The target is bacterial bS16, a protein of the small ribosomal subunit. Its site spans a strand surface rich in arginine, the neighbouring loops, and the start and side of a helix.

Target sequence: MVKIRLRRVGARNKPMYRVVVADARSPRDGAFIEVIGHYNPLTEPATFAIDEEKALKWLSRGAKPTNTALSLLTKAGIMEKLESVSAGKVRAAKSEKVTTTTESKSTTEESSQ

Starting minibinder, 63 residues: GEGPYYELSEYQRSMLKLRMTDLLEEYKNGESVMTPEETRLEFEFFRRQFPEEFKEAAYRILQ

Backbone model:
């Protein structure tokens, strides 16, 4: 099972985190698949950034975020976007539209519209 | 020094408490991606910053 979780970085007594994708059975040596963001909980306002494209990729593959990671993903608007993407129909329609519009030459010989 | 105490907003506290819970659950389940020393340093931070909540959460999760 793949999870989206926080991995501590930063100096002693100064917690900072990377948001990472890792297998739940990862070794203790901090093995992870991919870094997708960062989070500094000590700034006000909180400093964080998450790579939306990477996050959506792993979430759509069934990665399970921890509670903290879920809170960050939600604040970044990624969970809302995930629900839009998981509806699926919008993405397929966009692909068809682009292809169809570009390929209309053969029938007309071709009006450029 | 040895781990300053931070004055945190309600939002910062809420988020760090979520992380504290996740850390304890990962430790219980053997799913940590951190070394034992990194884990000890993070526990030390939470014990200092949130002493009562850390004690209660550790009891609840690790039993």
């Amino acid at each position: 099972m793949v999870k989206i979780r926080l991995r501590r970085v930063g100096a002693r007594n100064k917690p900072m985190y990377r948001v990472v994708v890792a297998d739940a059975r990862s070794p203790r040596d901090g093995a992870f698949i991919e870094v997708i963001g960062h989070y500094n909980p000590l700034t006000e306002p909180a400093t964080f950034a998450i790579d939306e494209e990477k996050a959506l990729k792993w979430l759509s593959r069934g990665a399970k975020p921890t509670n903290t990671a879920l809170s960050l993903l939600t604040k970044a608007g990624i969970m809302e976007k995930l629900e839009s993407v998981s509806a699926g129909k919008v993405r397929a329609a966009k692909s068809e539209k682009v292809t169809t519009t570009t390929e209309s030459k053969s029938t007309t010989e071709e009006s450029s519209q | 020094g040895e781990g300053p105490y931070y004055e945190l907003s309600e939002y910062q506290r809420s988020m760090l408490k979520l992380r504290m819970t996740d850390l304890l659950e990962e430790y219980k389940n053997g799913e940590s991606v951190m070394t034992p020393e990194e884990t000890r340093l993070e526990f030390e931070f939470f014990r200092r910053q949130f002493p009562e909540e850390f004690k209660e959460a550790a009891y609840r999760i690790l039993q």

On the binder's first helix, Gln12 hydrogen bonds to the target loop around Pro41, Met15 rests against target Tyr39, Ser71 and Leu72, and Asp22 meets target Thr66, Asn67 and Thr68. The binder's connecting loop and second helix face target Arg5, Arg7, Arg8 and Arg12. Structures and outcomes alike are computed: a prediction, not an assay, decides each ranking. Every step modifies the best design so far, called the parent, and the changed residues always belong to the binder.

Step 1. The binder with Arg19→Phe and Glu25→Ser is a weaker predicted hit than the parent. On the first helix, Phe19 keeps the arginine's contacts with target Leu6, Tyr17 and Thr68, while position 25 has no lasting contact in either form. Nearby, binder Leu18 and Asp22 lose hydrogen bonds to target Thr68 and Thr66, respectively. These losses may outweigh a new salt bridge from binder Glu26 to target Lys3, but neither change can be singled out.

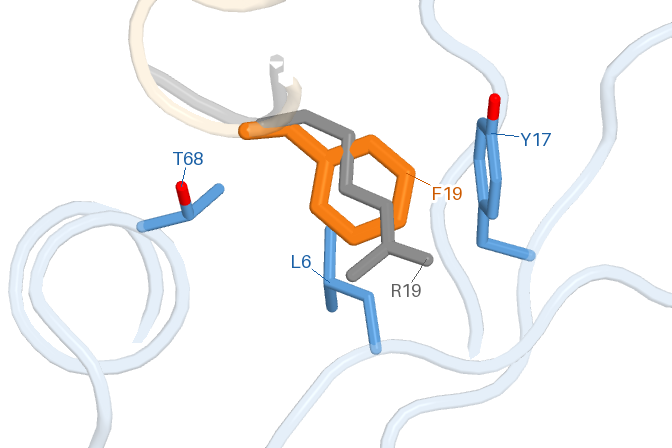
Arg19→Phe beside target Leu6, Tyr17 and Thr68, with the old side chain gray, the new one orange and target residues blue. In every panel, a dashed line is a polar contact in that particular model; a bond that most other predictions lack is treated as absent in the text.

Step 2. It seems that Tyr6→Leu and Asp22→Gln, when placed in the parent, are very unfavorable to predicted binding. In the parent, Tyr6 on the opening loop hydrogen bonds to the backbone of target Asn13 and leans on Leu42. Binder Asp22 bonds to target Thr66 and Thr68 and to the backbone at Asn67 and Thr68. A short carboxylate suits such a helix start, where backbone NH groups lack partners. The variant cannot be placed reliably, so its contacts are unknown.

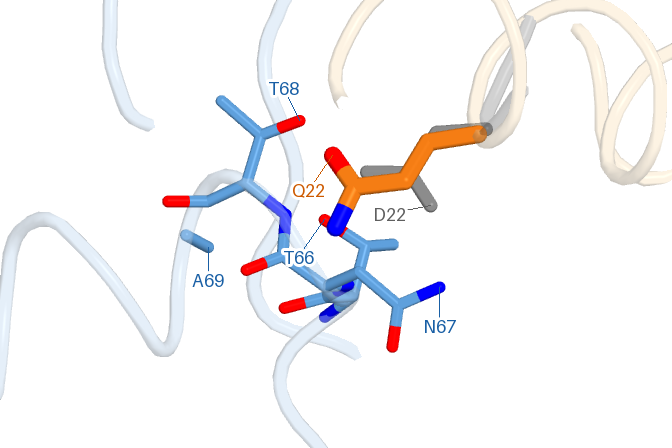
Asp22→Gln, overlaid on the parent's pose, with target Thr66, Asn67, Thr68 and Ala69.

Step 3. Predicted affinity following Arg19→Lys and Glu31→Gln turns out about unchanged. Lys19 still lies against target Leu6 and Tyr17, suggesting that its hydrocarbon stem serves much as arginine's does. In the connecting loop, Gln31 gives up the salt bridges to target Lys3 and Arg5, apparently at little net cost. The parent stays.

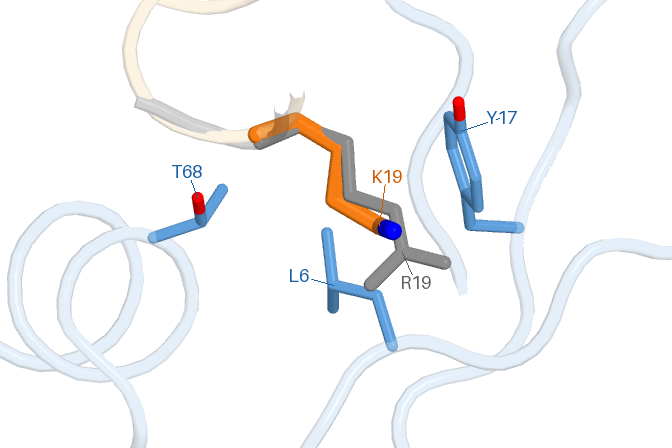
Arg19→Lys with target Leu6, Tyr17 and Thr68.

Step 4. With Asp22→Gln and Ser32→Trp, modelled binding goes down sharply. Ser32, in the connecting loop, only grazes target Arg5, Pro27 and Arg28 in the parent, and the variant has no dependable bound arrangement. Glutamine is longer than aspartate and uncharged, so it plausibly fits the target's helix start poorly, although the bulky tryptophan may contribute.

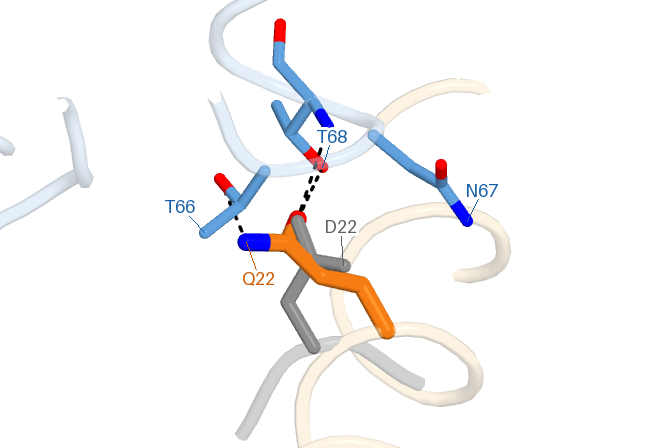
Asp22→Gln with target Thr66, Asn67 and Thr68.

Step 5. For the Met34→Tyr and Leu41→Tyr variant, the computed result is parity with the parent. In the connecting loop, Tyr34 keeps methionine's contact with target Arg8, adds a hydrogen bond to its backbone and reaches Arg7, which binder Val33 stops touching. On the second helix, Tyr41 lies against target Arg12 as leucine does. Both positions appear to have room for a ring, but neither change is kept.

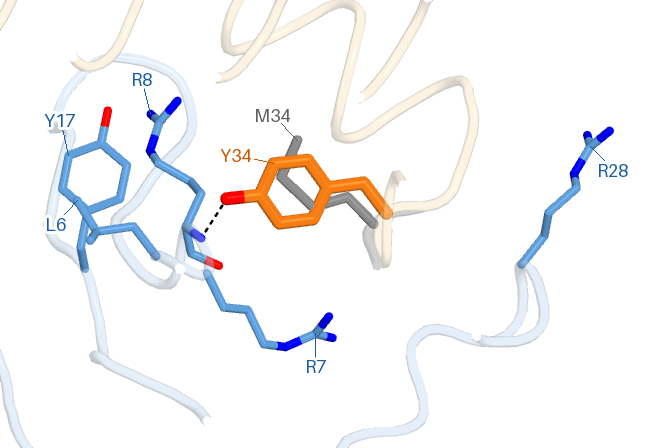
Met34→Tyr with target Leu6, Arg7, Arg8, Tyr17 and Arg28.

Step 6. Engineered into the parent, Tyr5→Ile and Leu18→Met tighten predicted binding. Ile5 settles against target Asn13, where tyrosine has no stable contact. On the first helix, Met18 loses leucine's backbone hydrogen bond to target Thr68 but spreads across Asn67, Thr68 and Ser71, as a long, flexible side chain can. Binder Gln12 also gains contact with target Glu44, and binder Phe45 with target Asn13. Broader packing probably explains the gain, and both changes enter the new parent.

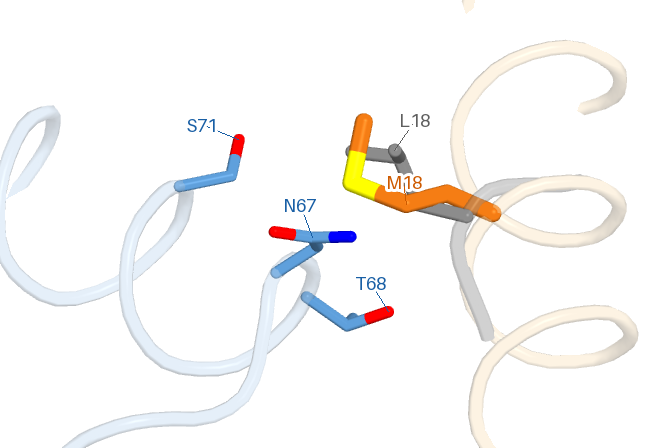
Leu18→Met with target Asn67, Thr68 and Ser71.

Step 7. The binder with Ile5→His and Glu42→Gln is a weaker predicted hit than the parent. His5 lets go of target Asn13, as does binder Phe45, though binder Pro4 and Arg48 pick it up. On the second helix, Gln42 retains glutamate's packing against target Arg8 and Tyr17 and its hydrogen bond to Tyr17. The cost may lie in the altered packing or in removing a negative charge beside an arginine.

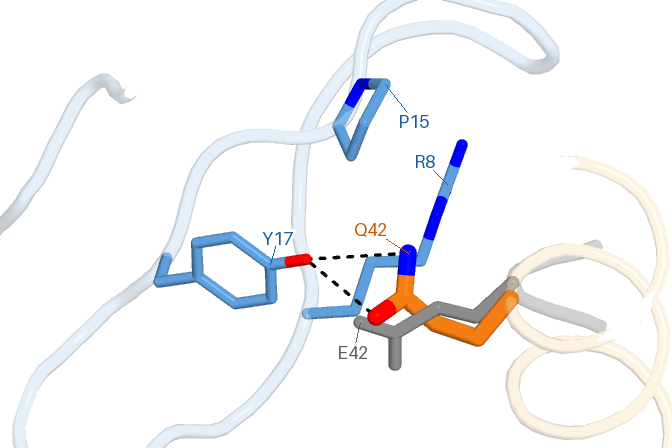
Glu42→Gln with target Arg8, Pro15 and Tyr17.

Step 8. It seems that Gln12→Tyr and Phe46→Tyr are strongly unfavorable to modelled binding. The parent's Gln12 hydrogen bonds to the backbone of target Pro41, Leu42 and Thr43, whereas Phe46, on the second helix, only brushes target Tyr17. The variant's placement is uncertain. A rigid ring is unlikely to reproduce the amide's bonds, making position 12 the likelier cause, though it is not isolated.

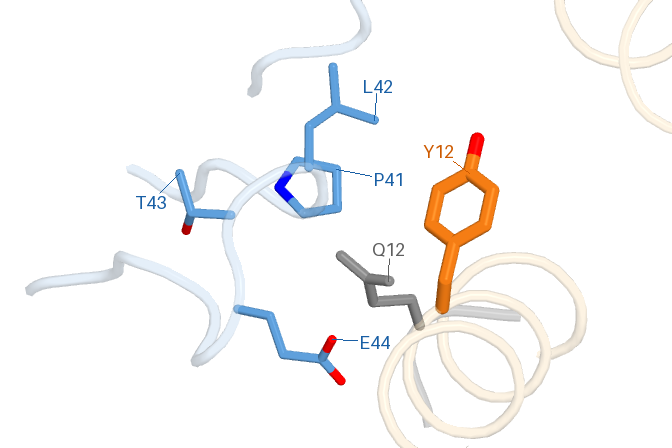
Gln12→Tyr, overlaid on the parent's pose, with target Pro41, Leu42, Thr43 and Glu44.

Step 9. Predicted affinity following Asp22→Gln and Val33→Thr turns out far lower. In the parent, Val33 lies against target Arg5 and Arg7, and threonine would put a hydroxyl where a methyl group sits. No trustworthy complex emerges to show the effect. Gln22 has now accompanied a large loss alongside different partner changes, which points to the aspartate's hydrogen bonds as important.

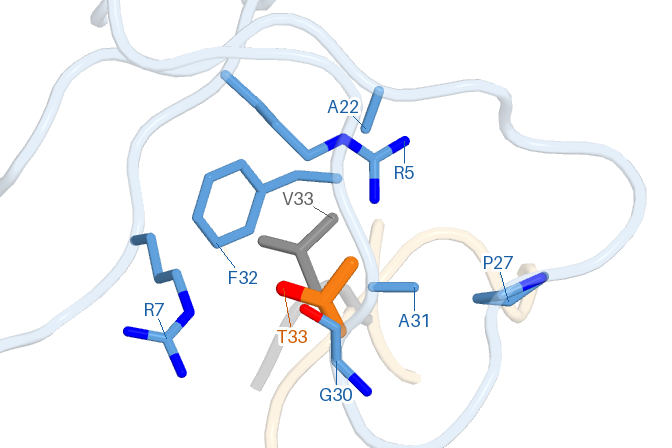
Val33→Thr, overlaid on the parent's pose, with target residues including Arg5, Arg7 and Gly30.

Step 10. With Tyr6→Ile and Asp22→Asn, computed binding goes down steeply. The new contacts cannot be read with confidence. Isoleucine has no hydroxyl to offer the backbone of target Asn13. Asparagine keeps aspartate's length but loses the charge and swaps an acceptor for a donor near target Thr66 to Thr68. Size alone may therefore be insufficient at position 22, although losing Tyr6 could also account for the drop.

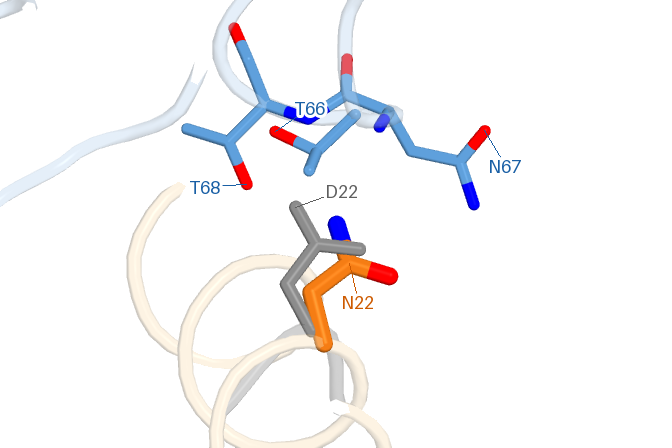
Asp22→Asn, overlaid on the parent's pose, with target Thr66, Asn67 and Thr68.

Step 11. For the Glu26→Lys and Met34→Asp variant, the predicted result is a large loss relative to the parent. Glu26, on the first helix, lightly touches target Arg5 and Thr66 in the parent, and Met34 rests on target Arg8. The variant's binding geometry is unresolved. Lysine may be repelled by target Arg5, and the short, charged aspartate may be a poor substitute for methionine's packing, even beside an arginine.

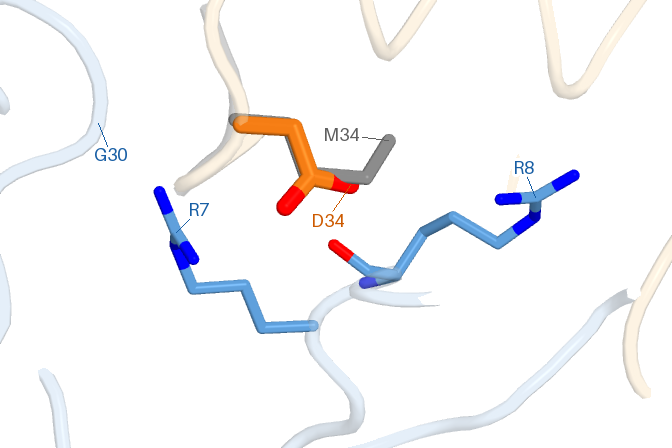
Met34→Asp, overlaid on the parent's pose, with target Arg7, Arg8 and Gly30.

Step 12. Introduced into the parent, Tyr6→Phe and Leu41→Phe loosen predicted binding. Phe6 contacts target Asn13 and Leu42 but lacks tyrosine's hydrogen bond to the Asn13 backbone. Phe41 retains leucine's contact with target Arg12, while binder Phe45 slips off target Asn13. The missing hydroxyl is a plausible cause, though a cost from Phe41 cannot be excluded.

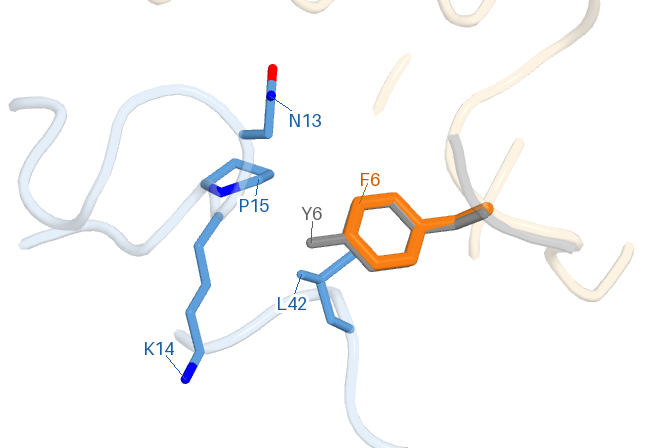
Tyr6→Phe with target Asn13, Lys14, Pro15 and Leu42.

Step 13. The binder with Glu42→Gly and Phe46→Gln is a far weaker predicted hit than the parent. It finds no convincing position on the target. Glycine removes the side chain that lies against target Arg8 and bonds to Tyr17, and it may also destabilize the second helix. Phe46 hardly reaches the target, but replacing it could disturb the binder's own packing.

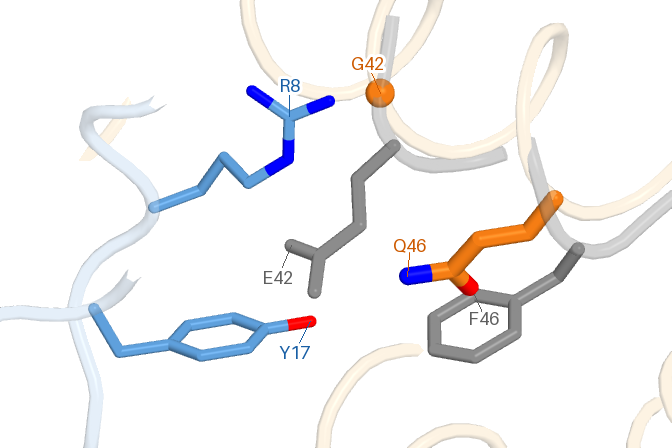
Glu42→Gly and Phe46→Gln, overlaid on the parent's pose, with target Arg8 and Tyr17.

Step 14. It seems that Ser9→Gln and Arg19→Tyr are together largely inconsequential for predicted binding. Loop position 9 skims target Glu44 either way. Tyr19 keeps arginine's contacts with target Leu6 and Tyr17 and adds packing against Thr68, so a positive charge appears dispensable here. Elsewhere, binder Tyr6 loses its hold on target Asn13 and Leu42, while binder Leu8 reaches target Leu42 and binder Tyr11 bonds to the backbone of target Ala46. These shifts may cancel, and the parent stays.

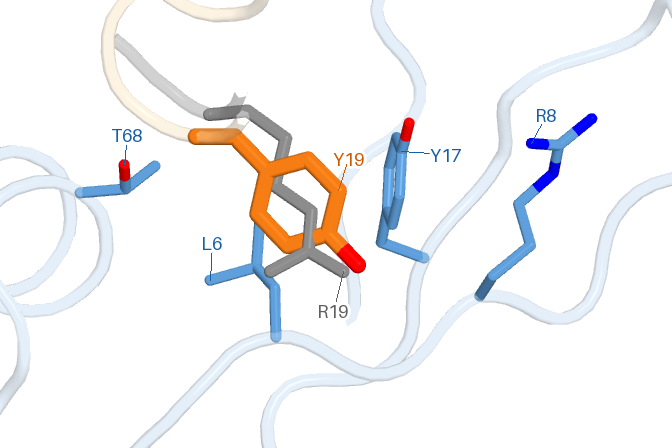
Arg19→Tyr with target Leu6, Arg8, Tyr17 and Thr68.

Step 15. Computed affinity following Leu41→Phe and Phe45→Met turns out lower. Phe41 again preserves the contact with target Arg12. One helical turn along, Met45 touches target Pro15 but not Asn13, whereas the parent's ring covers both. Binder Ile5 also loses target Asn13. Thinner coverage of this loop may be responsible, but Phe41 is shared with step 12 and remains a suspect.

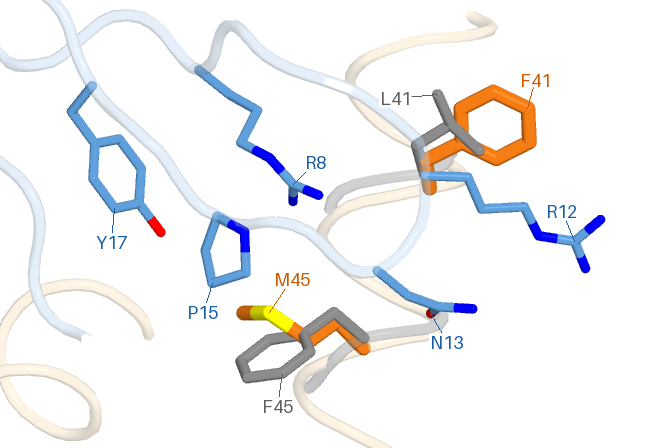
Phe45→Met and Leu41→Phe with target Arg8, Arg12, Asn13, Pro15 and Tyr17.

Step 16. With Gln12→Arg and Leu41→Glu, predicted binding falls a long way. The new arginine forms a salt bridge with target Glu44 and keeps the bond to the Thr43 backbone, but loses glutamine's bonds to Pro41 and Leu42. Binder Glu41 abandons leucine's contact with target Arg12, and the binder's own Glu44 loses its salt bridge to that residue. Matching charges seem a poor trade here for backbone hydrogen bonds and packing.

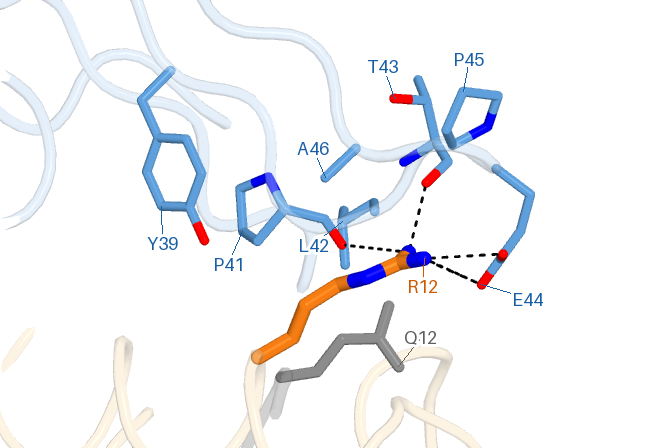
Gln12→Arg with target Tyr39 and the loop from Pro41 to Ala46.

Step 17. For the Lys17→Leu and Lys28→Arg variant, the computed result is a gain over the parent. Both positions lie on the first helix, and neither holds a contact with the target before or after, so the contacts do not explain the result. Both changes are carried forward.

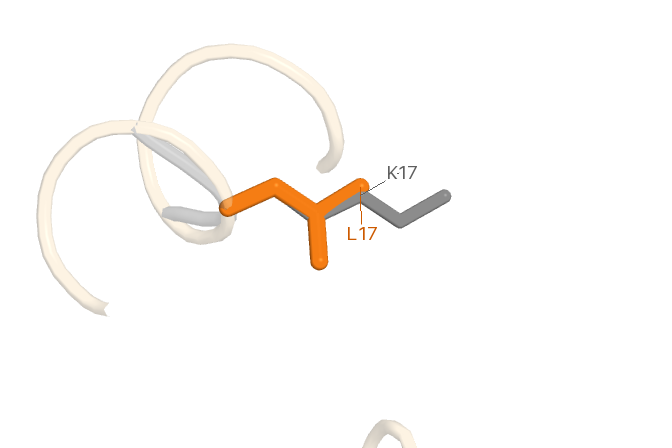
Lys17→Leu, with no target residue near enough to be drawn.

Step 18. Placed in the parent, Tyr6→Leu and Met18→Ser greatly loosen predicted binding. Leu6 loses the bond to target Asn13 and scarcely reaches Leu42. Ser18 hydrogen bonds to target Thr68 but gives up methionine's packing against Asn67 and Thr68. Their neighbours suffer too: binder Ile5 leaves target Asn13, and binder Asp22 loses its bond to the backbone of target Asn67. The smaller side chains probably leave both patches less well supported.

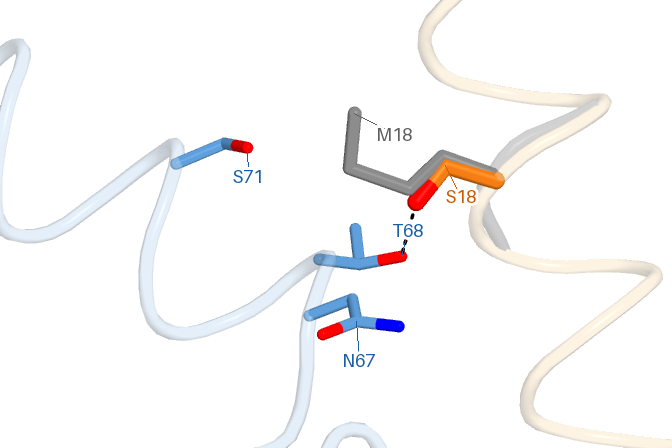
Met18→Ser with target Asn67, Thr68 and Ser71.

Step 19. The binder with Leu23→Ala and Met34→Asn is a stronger predicted hit than the parent. Position 23, on the first helix, has no persistent target contact in either form. Asn34 keeps the packing against target Arg8 and adds a hydrogen bond to its backbone, while binder Val33 trades its bond to target Arg7 for a backbone pairing with Gly30. The loop may sit better, but Tyr34 also bonds to that backbone in step 5 without a gain, so Ala23 may share the credit. Both changes are kept.

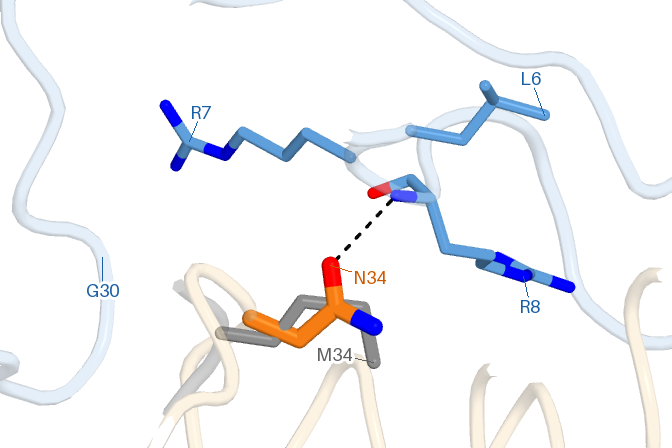
Met34→Asn with target Leu6, Arg7, Arg8 and Gly30.

The design from step 19 is the best overall, with a confidently modelled interface and a predicted ranking far above the start. It carries Tyr5→Ile, Lys17→Leu, Leu18→Met, Leu23→Ala, Lys28→Arg and Met34→Asn.

Final sequence: GEGPIYELSEYQRSMLLMRMTDALEEYRNGESVNTPEETRLEFEFFRRQFPEEFKEAAYRILQ

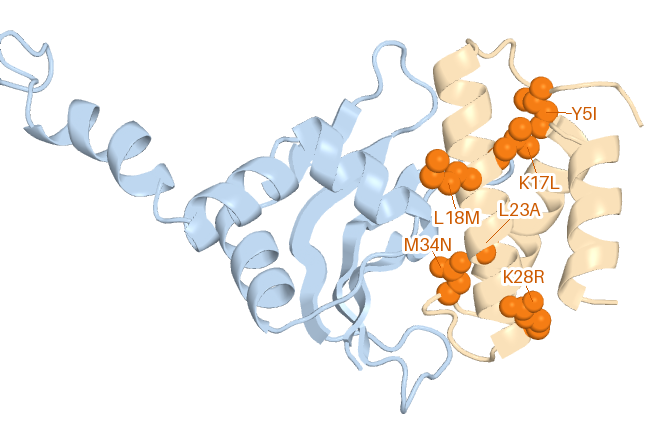
The whole final complex, with the target pale blue, the binder pale orange and side chains that differ from the start as orange spheres.

The predictions favor a binder that satisfies this target's exposed backbone, though paired changes make each assignment an inference. The strongest case is binder Asp22, a short carboxylate at the target's helix start around Thr66 to Thr68. Binder Gln12 supplies an amide to the target loop from Pro41 to Thr43, binder Tyr6 a ring and hydroxyl beside target Leu42 and Asn13, and binder Asn34 a neutral amide at target Arg8.

Around these bonds, the predictions favor nonpolar packing: binder Met18 across target Asn67 and Thr68, binder Ile5 and Phe45 on the target's Asn13 loop, and binder Leu41 against target Arg12. They also favor retaining the binder's Glu26 and Glu42 near the target's arginines. Binder position 19 is more permissive, accepting arginine, lysine or tyrosine, although the phenylalanine variant ranks lower. What they advise against is replacing Asp22 even with a similar amide, putting a larger residue at 12, shrinking 6, 18 or 42, and adding an acid at 34 or 41 merely because a target arginine is close.